Nanobody variants against a PsbP C-terminal domain-containing protein

The target was a PsbP C-terminal domain-containing protein from Cytophagales.

Target sequence, possibly a single domain: MKYFFIFSTILVLFTSFAAPKFKTVNITKEISVTLPQDFGVMPDDVIATKYPSPRKPLAAYTSPNRLVDFVVTERPSMFHKDDLKMVQQFYKTSINSKYSDVKFIREEISKIKKQDFVIFEFTSTVRDEDRKTNRLAPIRRYTIVQYAVYNEKLYIFTINVPIDLKPAWEKSATQIMESIKVG

Starting nanobody, numbered sequentially along the chain: EVQLVESGGGLVQPGGSLRLSCAASGRTSSLLGMAWFRQAPGQEREFVAGILWGLNFILYADSVRGRFTNSRDNSKNTLYLQMNSLRAEDTAVYYCAASSKYAGKSVTSPERYDYWGQGTLVTVSS

Here is the predicted structure of the unmutated complex.
């Protein structure tokens, strides 16, 4: 005999049932951003492969599948905070020269919280000239990049999204970049 | 120490052209950029054109864009300002300036620049 009530344990549902949550990340004492909860610190070997540079980024974060990256670069600034039109002019030329093709969606100078930013939003194409991998399609990305001059340093904030993921990420990328606090 | 010597000023009719030169000497390897400023009587010095050497970036004041060309030769010690379609309002003493430090001042601000030439007079008059 012996039916006993099995109280079904519906408690198993802590797995991402809710909408993705965001967390505040402190990059420095004065710089923060709000990122999706599942973004993690990008490992140094991944940084070296994806973003080769003589200088490490100040911070780099990536999605669990490592397809969406948020990167912060810091350097001494040749520009003053009053030179933002020159910052815009210089970095637009730099962006156009870096990629095989660039399509700008947004170019502006605007204040986010208390900090002025030079902002570019664009899609880009990079063609691989390595013939050993010529079966690979050109790399296409959706990018928002923001430039700030603060305490005589230039901060470059970048979110990179594969072009196929742009429809799914466009709103989140904009939210992330609008959450940046400097100072 | 860096010394700057301007040359090429003179009298020219409206619509004419002049080419200014700025020869830099001394410890020029410490320079981060150079610029041209001008000062008309009764006015403050105003930025005309500049170059940031580390960025290889050339920039112009709006009032001269399309008429003036800023350049340097491959020796990196001479800055040129080619001035075309000159107007009476371009009449001024033109100064060459150079910066050896990050100064926390705007690229268009005279206070950013720690070396100055003596100036060369440009007069545009019919």
């Amino acid at each position: 005999m012996k039916y006993f009530f099995i109280f079904s344990t519906i408690l198993v549902l802590f797995t991402s049932f809710a909408a993705p949550k965001f967390k505040t990340v402190n990059i420095t004492k004065e710089i923060s951003v709000t990122l999706p909860q599942d973004f993690g610190v990008m490992p140094d070997d991944v940084i070296a492969t994806k973003y080769p540079s003589p200088r490490k980024p100040l911070a780099a974060y990536t999605s669990p599948n490592r397809l969406v990256d948020f990167v912060v670069t810091e350097r001494p600034s040749m520009f003053h905070k009053d030179d933002l039109k020159m910052v815009q002019q210089f970095y637009k030329t730099s962006i156009n020269s870096k990629y095989s093709d660039v399509k700008f969606i947004r170019e502006e100078i605007s204040k986010i919280k208390k900090q002025d930013f030079v902002i570019f939003e664009f899609t880009s194409t990079v063609r691989d000239e390595d013939r050993k991998t010529n079966r690979l399609a050109p790399i296409r990305r959706y990018t928002i990049v923001q430039y700030a001059v603060y305490n005589e340093k230039l901060y470059i904030f970048t979110i990179n999204v594969p072009i196929d993921l742009k429809p799914a990420w466009e709103k989140s990328a904009t939210q992330i970049m609008e959450s940046i606090k400097v100072g | 120490e860096v010394q700057l010597v301007e040359s090429g000023g003179g009298l020219v009719q409206p619509g004419g052209s002049l080419r200014l030169s700025c020869a830099a000497s001394g410890r020029t390897s410490s320079l981060l950029g150079m610029a041209w400023f001008r000062q008309a009587p009764g006015q403050e010095r105003e930025f005309v054109a500049g170059i940031l050497w580390g960025l290889n970036f050339i920039l112009y004041a709006d009032s001269v864009r399309g008429r003036f060309t800023n350049s340097r030769d491959n020796s990196k010690n001479t800055l040129y300002l080619q001035m075309n379609s000159l107007r009476a309002e371009d009449t001024a003493v033109y100064y060459c300036a150079a910066s050896s430090k990050y100064a926390g001042k705007s690229v268009t601000s005279p206070e950013r620049y720690d070396y100055w030439g003596q100036g060369t007079l440009v007069t545009v008059s019919s």

All structures and effects on binding were computed, and none was tested by experiment.

1. The combination of W53Y, L55Y and Y102F was predicted to diminish binding relative to the starting design, which was retained. In the binder's CDR2 loop, Tyr55 covered target Met78, Phe79 and Phe90 as leucine had, and position 53 made no steady contact. In CDR3, Phe102 kept target Ser77 and Met78 but lost Pro76, while binder Ser106 gained packing against target His80. No single edit could be blamed.

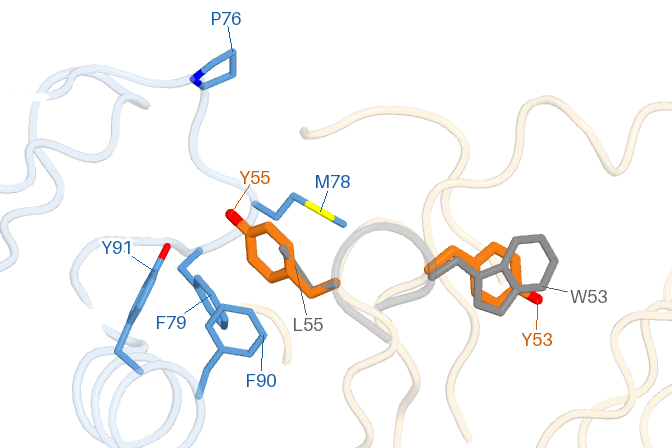
L55Y and W53Y with target Pro76, Met78, Phe79, Phe90 and Tyr91, showing old side chains in gray, new ones in orange and target residues in blue. In every panel, a dashed line is a polar contact in that particular model; the discussion ignores those that don't recur across predictions.

2. Two CDR3 edits, A103S and S106K, were computed to be strongly unfavorable, and the starting design stood. Binder Ala103 had no stable partner on the target, whereas Ser106 had formed a hydrogen bond to target Asp83. The variant could not be placed reliably on the target, so there were no new contacts to explain the result.

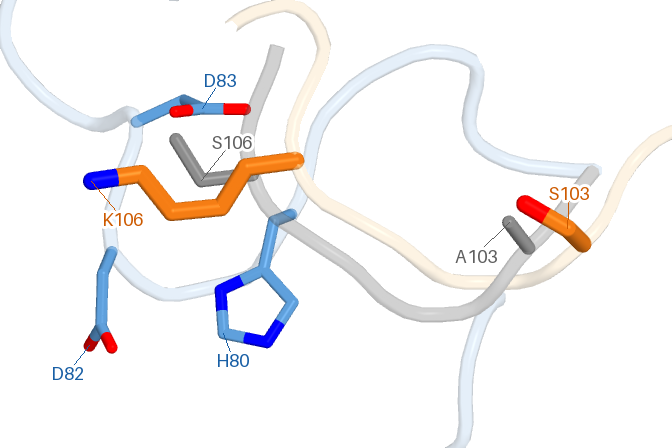
S106K and A103S with target His80, Asp82 and Asp83.

3. Pairing I58P with S106K was predicted to boost binding and gave the best design so far. Binder Lys106 traded serine's hydrogen bond for packing against target His80, Asp82 and Asp83, an acidic patch that plausibly suited its positive charge. In CDR2, Pro58 only grazed target Gln89, like isoleucine before it, but framework Tyr60 gained a backbone hydrogen bond to that glutamine and framework Arg65 packed against it. Binder Phe57 exchanged target Phe79 and Gln89 for Thr93, and binder Leu52 also lost Phe79. Since variant 2 contained S106K as well, the lysine did not guarantee a gain.

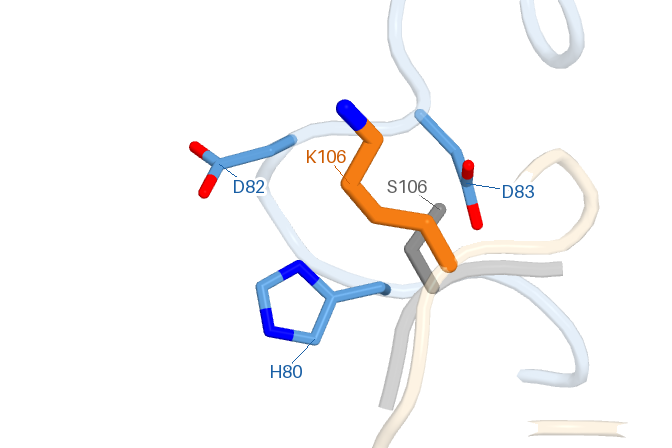
S106K beside target His80, Asp82 and Asp83.

4. Adding L55Y and Y102F was predicted to diminish binding sharply, and the variant was set aside. Binder Tyr55 retained target Met78 and Phe90 but lost Phe79, while Phe102 packed against target Met78, which Tyr102 now only brushed. Binder Leu52 gained target Phe79 and Phe90. The framework contacts from Tyr60 and Arg65 to target Gln89 disappeared, a loss that may have outweighed the new packing.

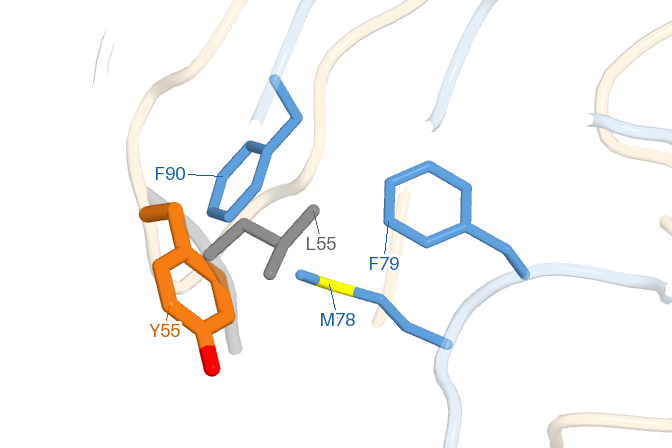
L55Y with target Met78, Phe79 and Phe90.

5. The set W53Y, L55Y and Y102F, now on the design carrying Pro58 and Lys106, was computed to be favorable and was carried forward. Binder Leu52, Tyr55 and Phe102 packed as in variant 4, but the framework contacts to target Gln89 survived and binder Phe57 reached target Ser94. Only W53Y separated these two variants. Because neither residue at 53 steadily touched the target, its effect was probably indirect, perhaps through the shape of CDR2. The contrast with variant 1 showed how much the surrounding sequence mattered.

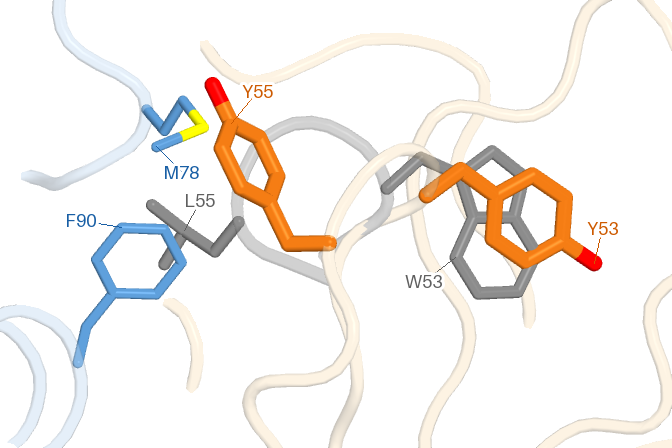
L55Y and W53Y with target Met78 and Phe90, the old binder superimposed on the new pose.

6. Together, L31N and A103S were computed to be about neutral, and neither was kept. Position 31 in CDR1 lacked a steady contact before and after. In CDR3, Ser103 lightly touched target Ser77 and Met78, and Phe102 added packing against target Pro76 and Ser77. Extra contact along this target loop evidently counted for little.

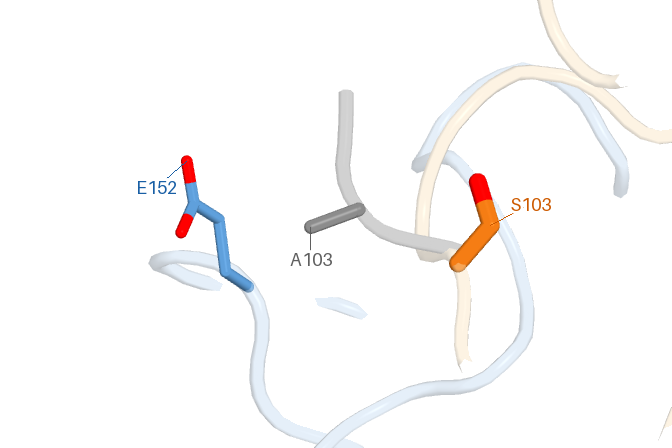
A103S shown with target Glu152.

7. The variant with F57N and F102H was predicted to boost binding and became the best design so far. In CDR2, Asn57 preserved phenylalanine's packing against target Phe90 and Thr93 while adding hydrogen bonds to Ser94 and the backbone of Phe90. A small amide seemed well matched to this partly polar stretch of helix. Binder His102 gave up packing against target Met78 and only skimmed Ser77. The hydrogen bonds offered the likelier explanation, although the edits were not tested separately.

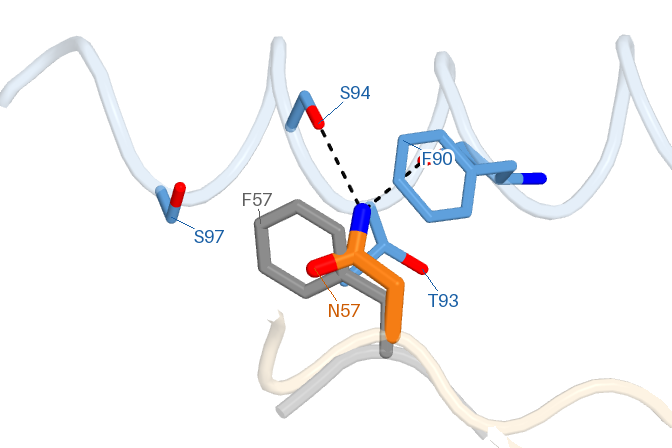
F57N with target Phe90, Thr93, Ser94 and Ser97.

8. L52F and P58A, both in CDR2, were computed to be highly unfavorable and were dropped. Binder Leu52 had spanned target Met78, Phe79 and Phe90, but Phe52 reached only Met78, suggesting that a rigid ring fitted this hydrophobic cluster less well. Binder Val107 also lost target Phe79, and framework Phe47 lost target Met86. Ala58 stayed at the fringe of target Gln89, though removing proline could have loosened the binder's loop.

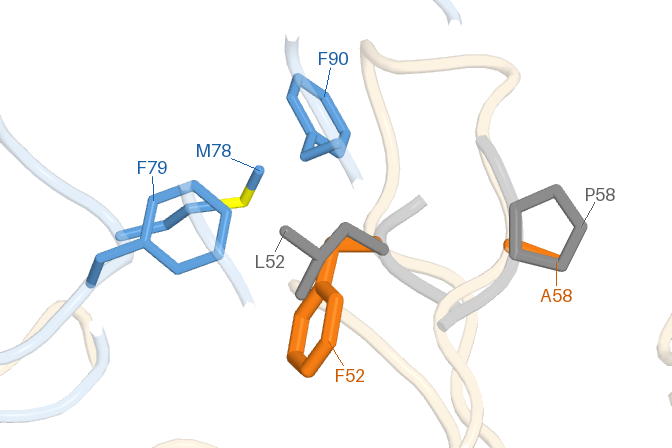
L52F and P58A with target Met78, Phe79 and Phe90.

9. In CDR3, H102W with V107K was predicted to diminish binding greatly and was not adopted. Binder His102 had been peripheral, but Val107 had packed against target Phe79 and Asp83, with a backbone hydrogen bond to the latter. Placing a long, charged side chain there may have been costly, but modeling gave no dependable complex in which to check this.

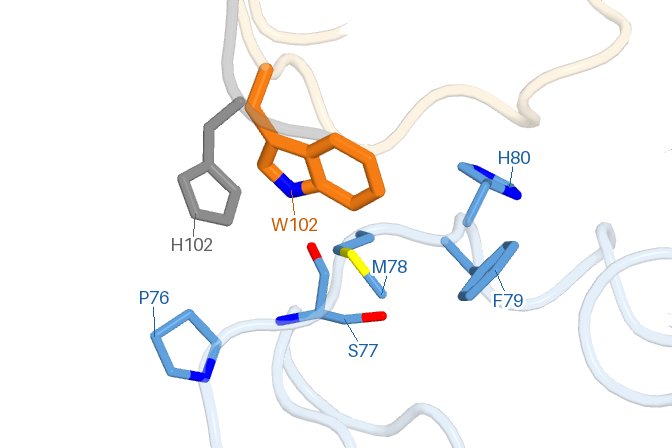
H102W with target Pro76 through His80, the variant superimposed on the earlier design's pose.

10. The neighboring edits N56D and N57F were computed to be unfavorable, leaving the best design so far unchanged. Binder position 56 remained marginal, brushing target Phe90 instead of Thr93. Phe57 lay along target Phe90, Thr93, Ser94 and Ser97 but could not make asparagine's hydrogen bonds. Their loss, along with packing lost by binder Phe47, Leu52 and Leu59, apparently outweighed gains such as a backbone hydrogen bond from binder Gly104 to target His80.

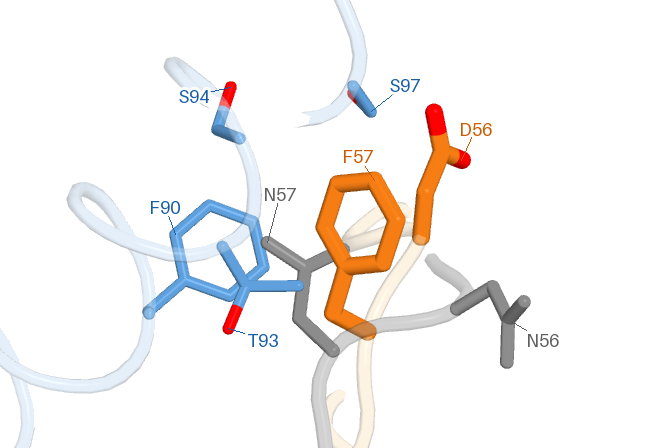
N57F and N56D with target Phe90, Thr93, Ser94 and Ser97.

11. Combining L52Y with V107L was predicted to diminish binding markedly, so both were discarded. Binder Leu107 reproduced valine's contacts, whereas Tyr52 lost target Phe79 and Phe90 and held only Met78. CDR2 appeared to shift: Gly54 and Tyr55 formed hydrogen bonds to target Arg75 and Pro76, respectively, while Asn57 lost its bonds to the target helix. This pattern pointed to the bulkier residue at 52, without isolating it.

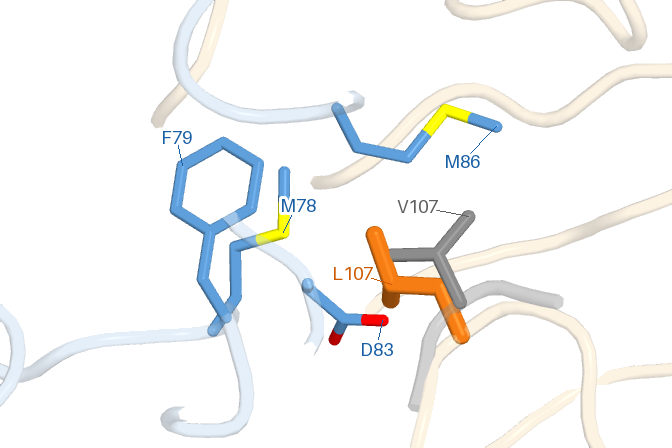
V107L with target Met78, Phe79, Asp83 and Met86.

12. N57F, this time with A103G, was computed to be unfavorable and was not kept. Binder position 103 had no lasting contact in either form. As in variant 10, Phe57 replaced hydrogen bonds with broader packing along the target helix, and binder Leu52 lost target Phe90. The same result with a different companion edit strengthened the case for asparagine at 57.

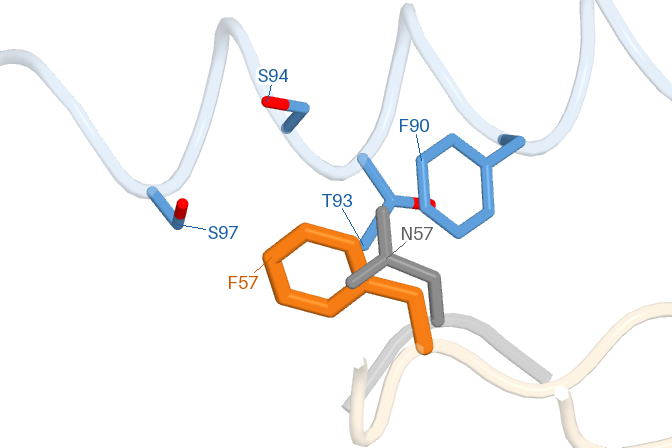
N57F beside target Phe90, Thr93, Ser94 and Ser97.

13. Introducing L52W and G104A was predicted to diminish binding, and the best design so far stood. Binder Ala104 only grazed target His80, as glycine had. Trp52 kept target Met78 but lost Phe79 and Phe90, like the other aromatic residues tried there. Binder Phe47 and Val107 again lost target Met86 and Phe79, respectively, suggesting that bulk at 52 disturbed nearby packing.

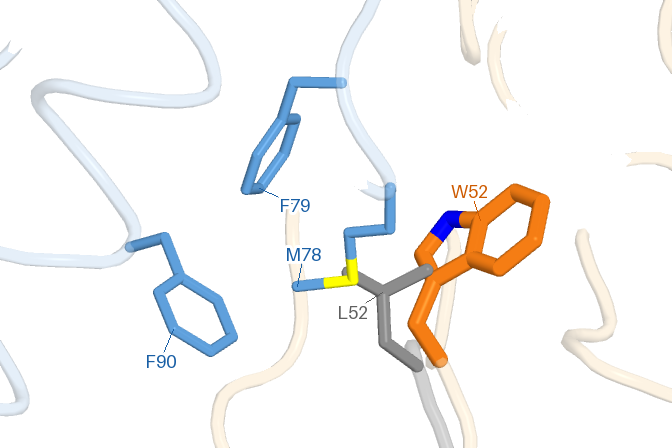
L52W with target Met78, Phe79 and Phe90.

14. A variant carrying L52S, N57T and K105P was computed to be strongly unfavorable and was set aside. No trustworthy bound arrangement emerged, so only the old contacts offered clues. Serine probably offered too little nonpolar surface for target Met78, Phe79 and Phe90, and threonine may have been too short for asparagine's hydrogen bonds. Binder Lys105 had scarcely met target His80 and Asp83, but proline could have reshaped CDR3.

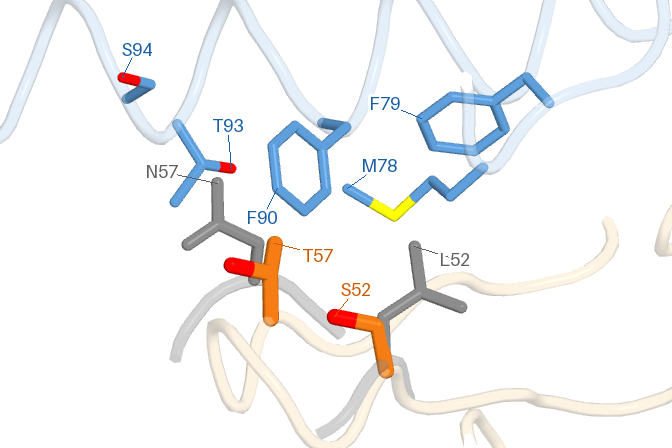
N57T and L52S with target Met78, Phe79, Phe90, Thr93 and Ser94.

15. L59T and T108H were predicted to diminish binding severely and were not carried forward. In CDR2, Leu59 had rested against target Met86, Gln89 and Phe90, and Thr108 in CDR3 had met the same methionine. Shrinking one side chain and enlarging the other may have spoiled the fit around it, although the modeled complex was too uncertain to show this.

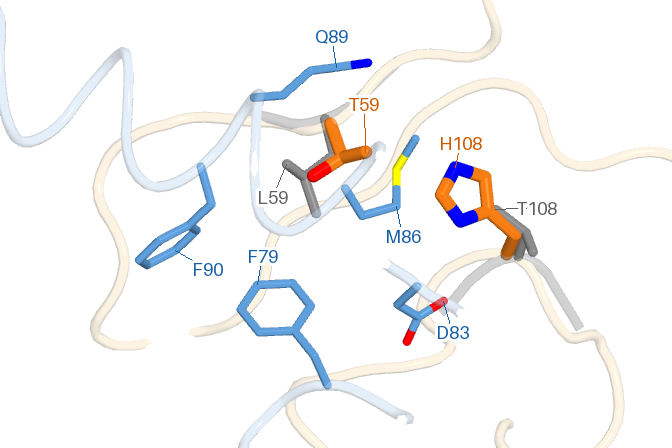
L59T and T108H with target Phe79, Asp83, Met86, Gln89 and Phe90, the variant overlaid on the earlier design's pose.

16. The pair Y55I and T108A was computed to be highly unfavorable and was discarded. Binder Ile55 kept target Phe90 but lost Met78, which both tyrosine and the original leucine had reached. Binder Ala108 made only glancing contact with target Met86, where threonine had packed. Each edit thus reduced contact with a target methionine, and either or both could have caused the decline.

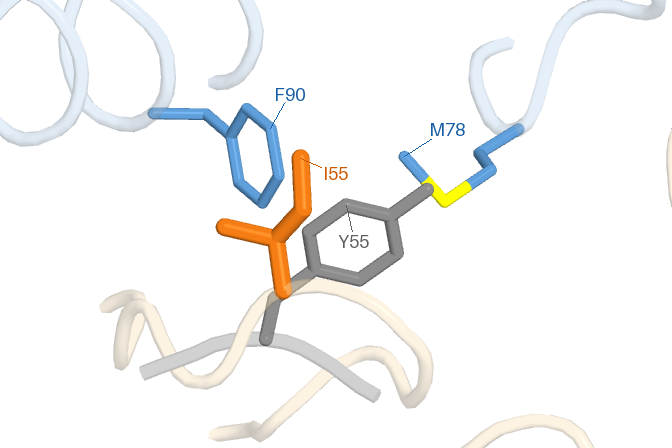
Y55I with target Met78 and Phe90.

The best design overall was variant 7. Its edits relative to the start, W53Y, L55Y, F57N, I58P, Y102H and S106K, were together predicted to boost binding greatly, and its interface was modeled with confidence.

Final sequence: EVQLVESGGGLVQPGGSLRLSCAASGRTSSLLGMAWFRQAPGQEREFVAGILYGYNNPLYADSVRGRFTNSRDNSKNTLYLQMNSLRAEDTAVYYCAASSKHAGKKVTSPERYDYWGQGTLVTVSS

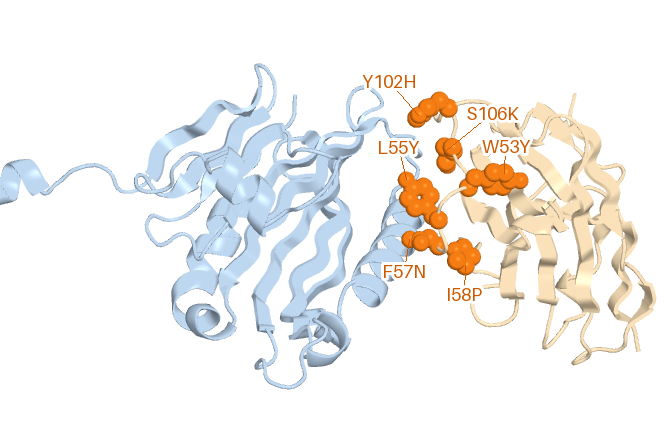
The whole final complex, with the target in pale blue, the binder in pale orange and side chains that differ from the start as orange spheres.

The predictions favored a binder that covered target Met78, Phe79, Met86 and Phe90 with closely fitting side chains: leucine at 52 and 59, tyrosine at 55 (accompanied by Tyr53), valine at 107 and threonine at 108, supported by framework Phe47. Around this core they favored polar partners, with Asn57 hydrogen-bonding to the target helix and Lys106, introduced alongside Pro58, lying against target Asp82 and Asp83. Binder Tyr60 and Arg65 engaged target Gln89, binder Asp62 formed a salt bridge with target Lys85, and binder Arg112 bonded to the backbone of target Met78.

The predictions disfavored variants with an aromatic residue or serine at 52, a replacement for Asn57, lysine at 107, isoleucine at 55, or changes of size at 59 and 108. Because these edits always came in combinations, each preference was an inference that depended on the rest of the binder.